# Side-chain replacements in a minibinder against a bacterial Rrf2 family regulator

The starting design was a 90-residue helical minibinder, modelled against the C-terminal region of a bacterial Rrf2 family transcriptional regulator.

Target: MQISNATEYAIRAMLHLAANEGNGVLQISTISKAWNIPESFFRKVINNLTRTGLVFSSRGVHGGIMLAKPADQITLLDIIEATEGKIYLNKCLINSDMCDNIPWCSVHSVWGKVQKAFNDILKSKTLKELVSEPEFKTHYAYKVFKGKVILGETSS

Starting design: QEEKEMRYYKALLDLMEEVRKNGLTAKDFEGMSDKEAQKVLKKVAKKDKKAKKALAKLKKEAKSIGLKISAASVEEIKSFLEFMEKLEKQ

Computed backbone of the complex, before any changes:
Amino acid sequence: MQISNATEYAIRAMLHLAANEGNGVLQISTISKAWNIPESFFRKVINNLTRTGLVFSSRGVHGGIMLAKPADQITLLDIIEATEGKIYLNKCLINSDMCDNIPWCSVHSVWGKVQKAFNDILKSKTLKELVSEPEFKTHYAYKVFKGKVILGETSS
Amino acid sequence: QEEKEMRYYKALLDLMEEVRKNGLTAKDFEGMSDKEAQKVLKKVAKKDKKAKKALAKLKKEAKSIGLKISAASVEEIKSFLEFMEKLEKQ
């Protein structure tokens, strides 16, 4: 299983918004430029995040996007489900009609445990916790300031 | 090259974090000349062991990507501190 480019861009956008929580709306172009996301594709991603209630979008000259929920209430699972829908690691987990053997299947119970662990790991961290990590801060600074001379000049 | 630039920004974050722990904000650099701002960074690095280590690392990483730290501008320092302050407001 591999997450889509839309999900990758959604995660990057949501982390960027979480890092700026409390600082008002951000322009879509600011985020797309920082993360090198094609803007037309990014607008489709934003529409999905808005439709699922993770992002508020406003229009106009001073328009932009912001989190629709506090960053400490949004998880990676929320973002993945907003862009991929519910992820079932095996079809027997979708509903009881997918396999007649479910009541006595020893493999079905294993799939249930794997599915729970998958969901629990993706729920284990909020966006607020993720943007507080030193590795995120470094990556984010790089994306915002890449191509700018900070605290120096070229030595040659 | 991206790894070298990432290490540079890691070192820069580490130094500016120590600057902030010493009570300095972007506002404190308003009105300073580049030379005055560099002097403040040097003073923090002298009295704070973590800041000294961070400055040495930053100079190493800057050199690896073709930059020389002795020319730091006050506007760049302010801009980066403002960035970090916004990250803290969450």

On binder helix 1, Glu2, Glu5, Met6 and Tyr9 gathered around target Tyr142, while Leu13 lay against target Lys137, Thr138 and Ala141. On helix 4, Phe80, Phe83 and Leu87 covered a target patch that included Tyr140 and Phe145. A binder loop made backbone hydrogen bonds with the target's tail.

All structures and outcomes described here were computed, and none was measured. Each design was built from the best one so far, called the incumbent, and compared with it.

## 1. L13A + K68Y + E88A

Binder Leu13 had touched target Lys137, Thr138 and Ala141, Lys68 had paired its backbone with that of target Glu153, and Glu88 had no regular partner. The variant behaved in the prediction as a severely compromised binder and was dropped.

It could not be placed reliably on the target. Shrinking Leu13 to alanine may have removed needed nonpolar surface, although that replacement was not isolated.

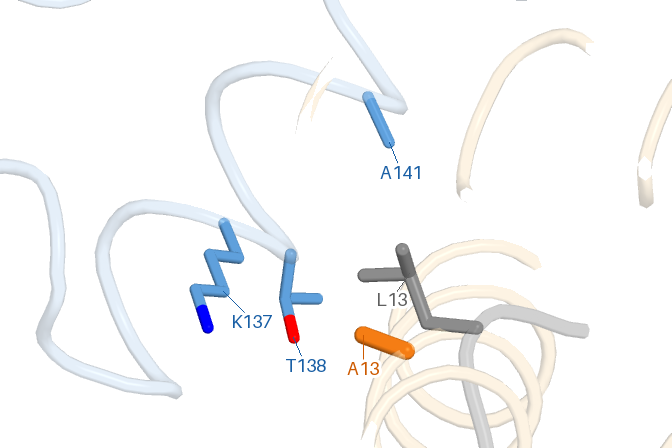
Binder L13A beside target Lys137, Thr138 and Ala141, with the old side chain gray, the new one orange and target residues blue. Here and below, any dashes link polar atoms that lie close in one sampled model; the text counts only contacts that most of the models share.

## 2. L13Y + L67P + E76Q

Binder Leu13 had lain on the same patch, Leu67 on target Thr154 and Glu76 on target Val149. With these replacements in place, the binder was predicted to bind worse, so the starting design stayed.

No dependable binding arrangement emerged. Tyrosine may have fitted the leucine site poorly, or proline may have distorted the loop that followed the target's tail.

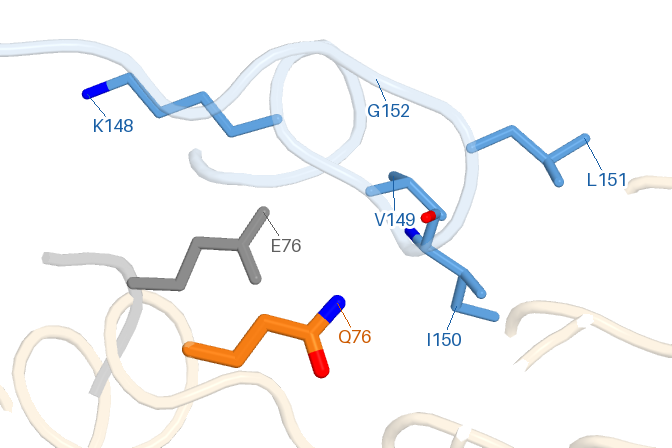
Binder E76Q with the target stretch from Lys148 to Gly152.

## 3. M84L + K86N + L87I

On binder helix 4, Met84 had made no consistent contact, Lys86 had rested on target Asn23 and Leu87 on target Tyr140. Given these replacements, the model expected improved binding, and this design became the incumbent.

Asn86 hydrogen-bonded to the backbone of target Ala19 and Glu21, Ile87 settled against target Val131, Ser132 and Lys137, and Leu84 grazed that lysine. Binder Glu17 also gained a salt bridge to it, while Phe83 lost some packing. A short amide suits exposed backbone and plausibly helped anchor the helix end, but the credit belonged to the set.

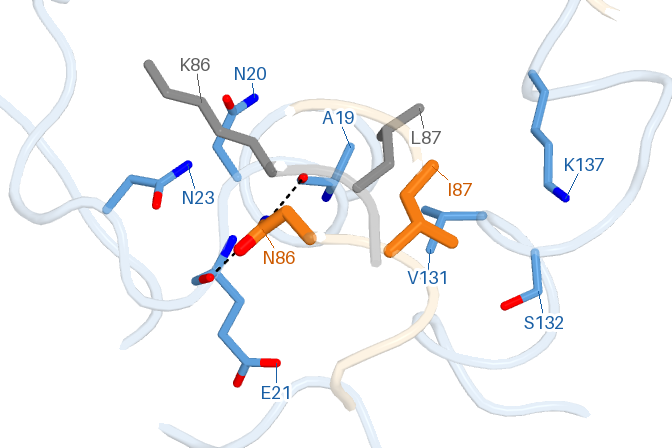
Binder L87I and K86N near target Ala19, Glu21, Asn23, Val131, Ser132 and Lys137.

## 4. Y9L + L67K + I69A

Binder Tyr9 had contacted target Ala141, Tyr142 and Phe145, hydrogen-bonding to the backbone of the last. Leu67 had skimmed the target's tail, and Ile69 had touched target Leu151. On this prediction, the replacements made binding about the same, and they were not retained.

The binder shifted. Leu9 met target Ala141, Tyr142, Val149 and Ile150, Lys67 bonded to the backbone of target Val149, and Ala69 fell out of contact. New interactions probably offset those lost at target Leu151 and Phe145.

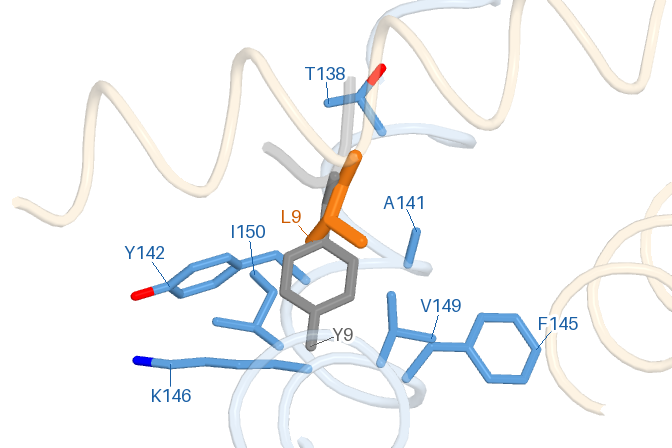
Binder Y9L among target Ala141, Tyr142, Phe145, Val149 and Ile150.

## 5. F80V + F83M + E88D

Binder Phe80 had covered target Ala141, Phe145 and Ile150, Phe83 had met target Lys137 and Tyr140, and Glu88 had only brushed that lysine. The variant seemed, as modelled, to bind more strongly than the incumbent and took its place.

In a shifted pose, Val80 kept target Phe145, Met83 reached it as well as the earlier partners, and Asp88 formed a salt bridge with target Lys137. Binder Leu84 closed onto that lysine, while some packing on target Ile150 and Leu151 disappeared. Trading rigid rings for smaller or more flexible side chains may have seated the helix better, though the salt bridge could also have contributed.

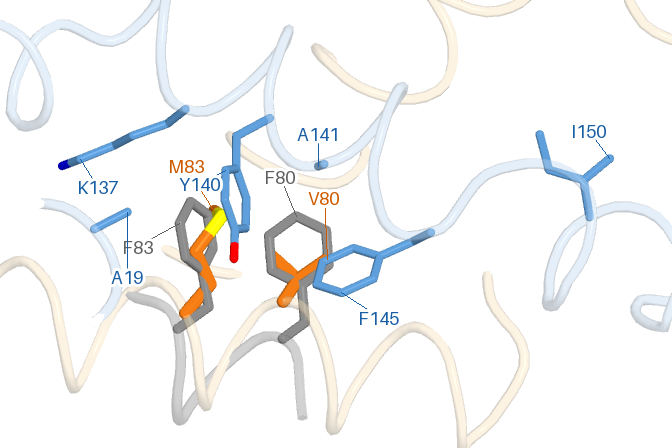
Binder F83M and F80V with target Lys137, Tyr140, Ala141, Phe145 and Ile150.

## 6. E2R + A72D + L84R

Binder Glu2 had leaned on target Tyr142 and Leu84 on target Lys137, whereas Ala72 had no lasting contact. With these replacements, computed binding came out far weaker than for the incumbent, which was kept.

The model found no convincing placement. Arginine at position 84 would bring positive charge near target Lys137, so repulsion was a plausible cause, inseparable here from the other charge changes.

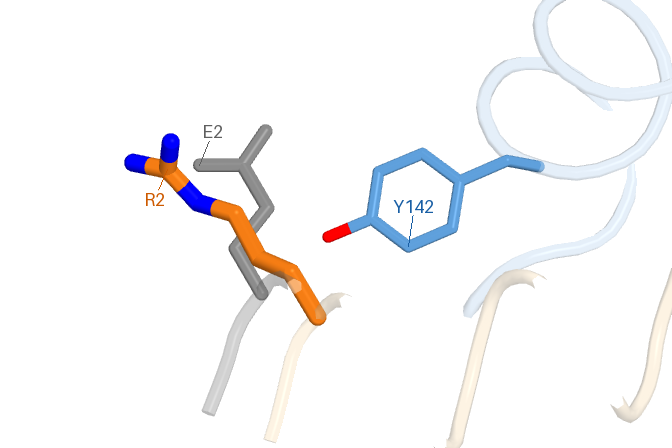
Binder E2R next to target Tyr142.

## 7. M83F + N86K + I87K

Binder Met83 had touched target Lys137, Tyr140 and Phe145. Asn86 had hydrogen-bonded to target Ala19, Glu21 and Asn23, and Ile87 had nestled against target Ala19, Val131 and Lys137. The variant was predicted to be a greatly compromised binder and was discarded.

Its position on the target was uncertain. Phe83 and Lys86 had both been accommodated in the starting design, so suspicion fell mainly on Lys87, a charge in a largely nonpolar site beside a target lysine.

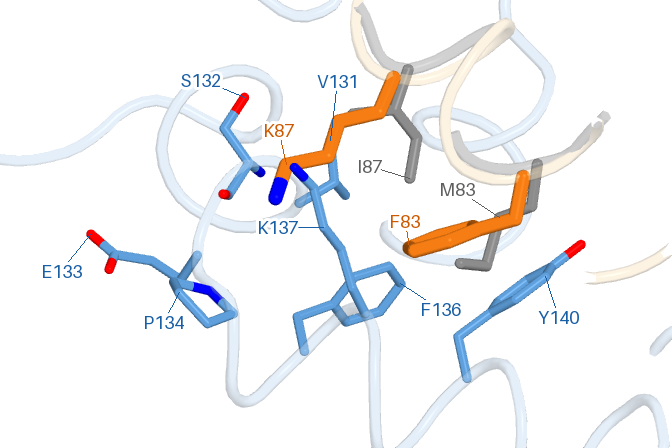
Binder M83F and I87K, laid onto the earlier design's pose, near target Val131, Ser132, Lys137 and Tyr140.

## 8. E76L

Binder Glu76, early in helix 4, had rested against target Val149. With E76L in place, the binder was expected to bind the target better, and it became the incumbent.

Leu76 lay against target Phe145, joining binder Val80 and Met83 around that ring. The gain belonged to this replacement alone, probably because a hydrocarbon side chain complements an aromatic surface better than a carboxylate, which is costly to remove from water.

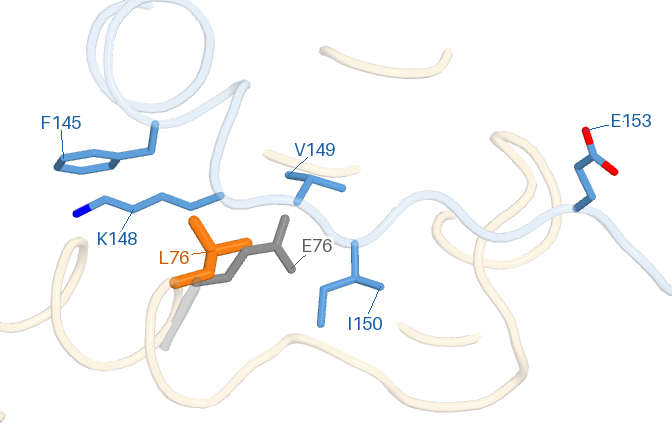
Binder E76L with target Phe145, Lys148, Val149 and Ile150.

## 9. Y9L

In the incumbent, binder Tyr9 had spanned target Ala141, Tyr142 and Val149. Given Y9L alone, the model expected diminished binding, and tyrosine was kept.

Leu9 held target Ala141 and Tyr142 but not Val149, and binder Glu5 lost its hydrogen bond to target Tyr142. New contacts from binder Met6 and Tyr8 apparently did not make up for the smaller side chain. In design 4, the accompanying replacements or the different helix 4 may have masked this cost.

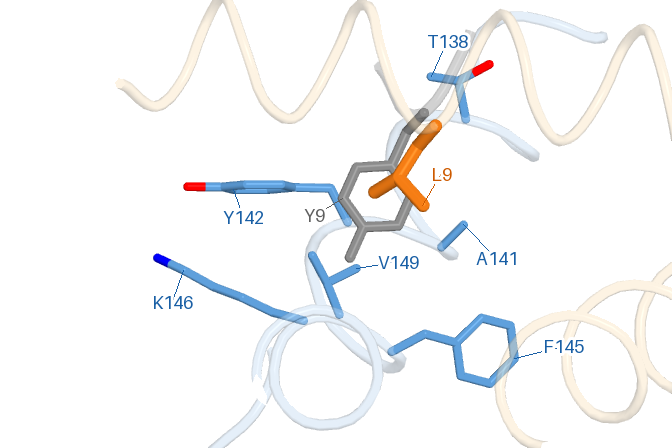
Binder Y9L facing target Ala141, Tyr142, Phe145 and Val149.

## 10. E2D + K10F + E75I

Binder Glu2 had contacted target Tyr142, while Lys10 and Glu75 had only glanced off target Thr138 and Lys148, respectively. On this prediction, the replacements made binding much weaker, and none was carried forward.

The binder moved, and none of the new side chains held a contact. Binder Met6 left target His139, and Gln90 left target Glu21. Shortening Glu2 or putting hydrophobic groups at the polar rim may have unsettled the pose, but the contacts did not single out a cause.

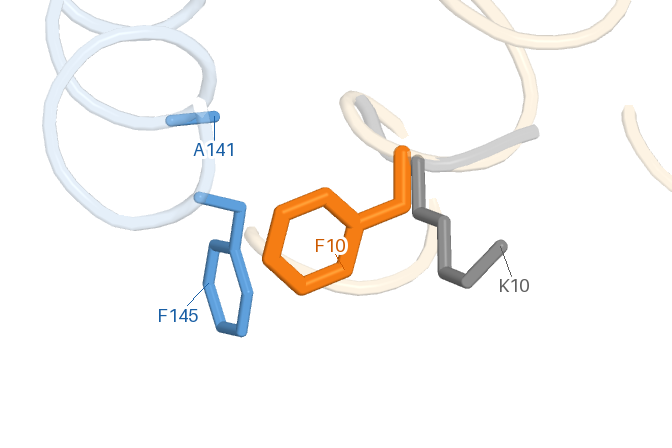
Binder K10F, with the old binder laid onto the new pose, near target Ala141 and Phe145.

## 11. Q90N

The binder's terminal Gln90 had packed against and hydrogen-bonded with target Glu21 and Lys128. The Q90N variant seemed in the model to bind about as strongly as the incumbent, which remained.

The shorter Asn90 scarcely reached either partner. These contacts therefore probably contributed little, as is common at a mobile, solvent-exposed chain end.

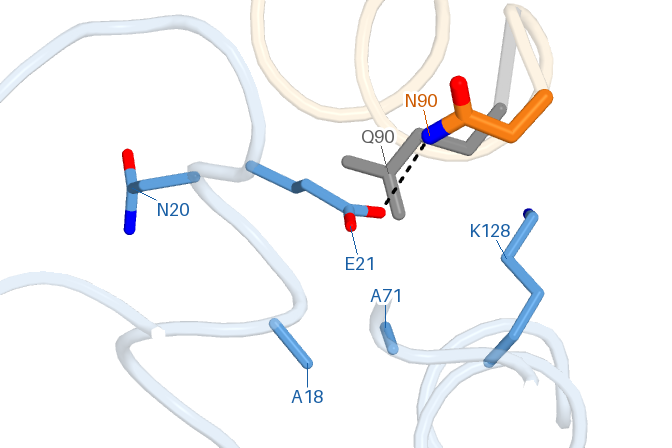
Binder Q90N near target Ala18, Asn20, Glu21 and Lys128.

## 12. L13I + M83F + N86R

Binder Leu13 had touched target Lys137 and Thr138, Met83 had met target Lys137, Tyr140 and Phe145, and Asn86 had bonded to the backbone of target Ala19 and Glu21. Predicted binding came out far weaker than for the incumbent, and the design was set aside.

The binder adopted a different pose. Ile13 lay on target Thr138, Ala141, Tyr142 and Lys146, Phe83 moved to target Thr138, His139 and Tyr142, and Arg86 had no stable partner. Added bulk and the loss of the asparagine's bonds may together have dislodged helix 4.

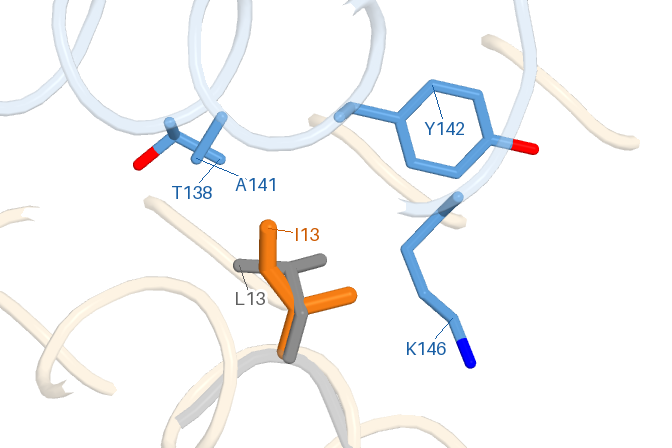
Binder L13I, with the old binder laid onto the new pose, beside target Thr138, Ala141, Tyr142 and Lys146.

## 13. Y9N

Binder Tyr9 had lain across target Ala141, Tyr142 and Val149. Variant Y9N behaved as a severely compromised binder in the prediction, so Tyr9 stayed.

No reliable complex was obtained. As lone replacements, leucine had cost less than small, polar asparagine, which suggested that this site depended on a broad hydrophobic surface.

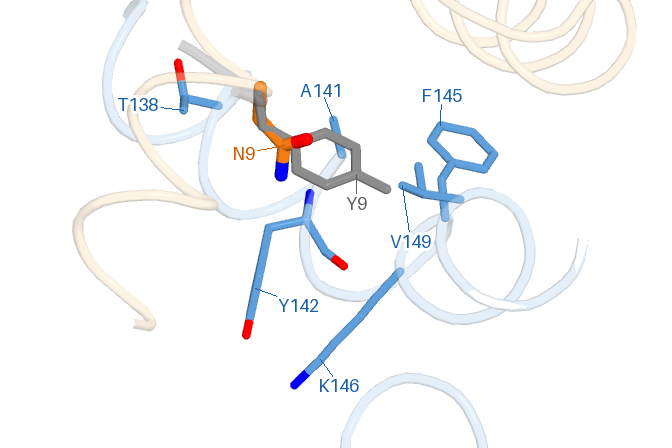
Binder Y9N with target Ala141, Tyr142, Phe145 and Val149.

## 14. K10R + M83W + N86R

Binder Lys10 had lightly touched target Thr138, Met83 had lain among target Lys137, Tyr140 and Phe145, and Asn86 had bonded to the backbone of target Ala19 and Glu21. With these replacements in place, the binder was predicted to bind worse, and the incumbent stood.

Arg10 touched target Pro134 and hydrogen-bonded to target Thr138. Trp83 kept methionine's partners and bonded to the backbone of target Ala19. However, Arg86 merely rested on target Asn23, and binder Leu84 lost target Lys137. Those losses may have outweighed the additions.

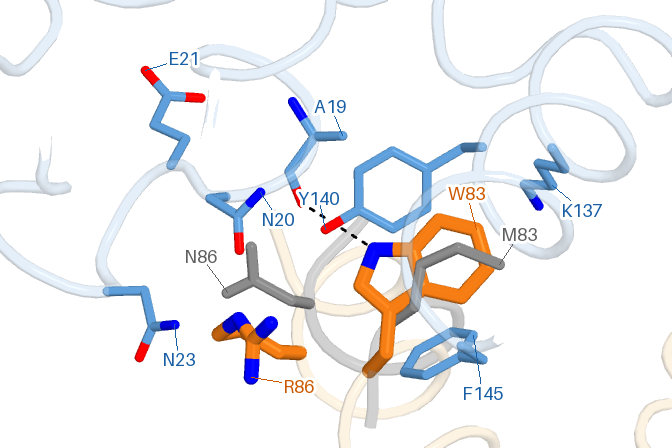
Binder M83W and N86R with target Ala19, Glu21, Asn23, Lys137, Tyr140 and Phe145.

## 15. S64K

Binder Ser64, on helix 3, had made no persistent contact with the target. Given S64K, the model expected essentially unaltered binding, and the replacement was not adopted.

Lys64 also stayed clear of the target, the likely reason for its neutrality. Binder Gln90 lost its hold on target Glu21 without evident cost, in agreement with design 11.

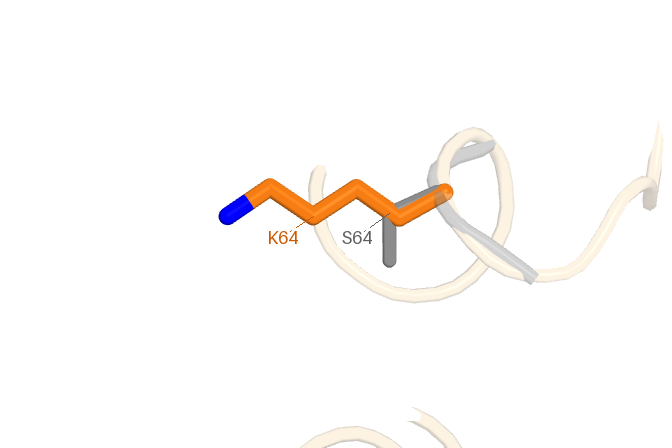
Binder S64K, with no target residue close enough to be drawn.

## The final design and what the predictions favor

Design 8 was the best overall, with a confidently modelled interface and far better predicted binding than the start. It carried E76L + F80V + F83M + M84L + K86N + L87I + E88D, all on helix 4.

Final design: QEEKEMRYYKALLDLMEEVRKNGLTAKDFEGMSDKEAQKVLKKVAKKDKKAKKALAKLKKEAKSIGLKISAASVELIKSVLEMLENIDKQ

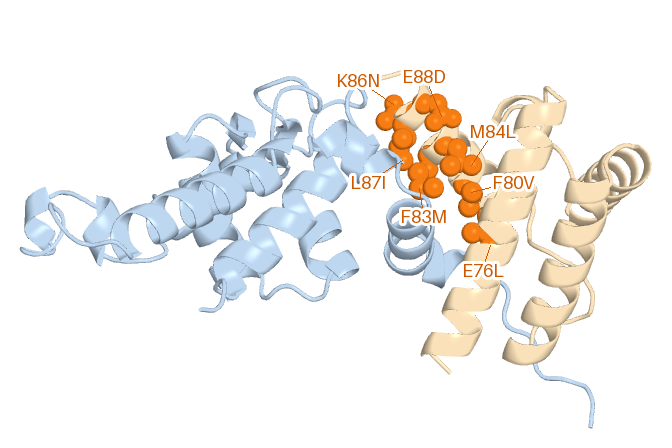
The whole final complex, with the target pale blue, the binder pale orange and side chains that differ from the start as orange spheres.

The predictions favored a binder that held the target's C-terminal helix with helices 1 and 4. The clearest evidence, from lone replacements, supported a large aromatic residue at binder position 9, against target Ala141, Tyr142 and Val149, and leucine at position 76, against target Phe145.

Grouped replacements supported moderately sized nonpolar side chains along helix 4: Val80 and Met83 around target Phe145, and Leu84 and Ile87 by target Lys137. They also favored a short amide, Asn86, facing the backbone of target Ala19 and Glu21. Binder Glu17 paired with target Lys137, whereas the Asp88 salt bridge did not persist in the final model. Binder Glu2, Glu5 and Met6 remained around target Tyr142, and every design that replaced Leu13 fared worse, though always with other changes.

The predictions disfavored a small polar residue at binder position 9 and, less certainly, positive charges at 84, 86 or 87 and bulky rings at 83. Binder positions 64 and 90 appeared indifferent to the replacements tried.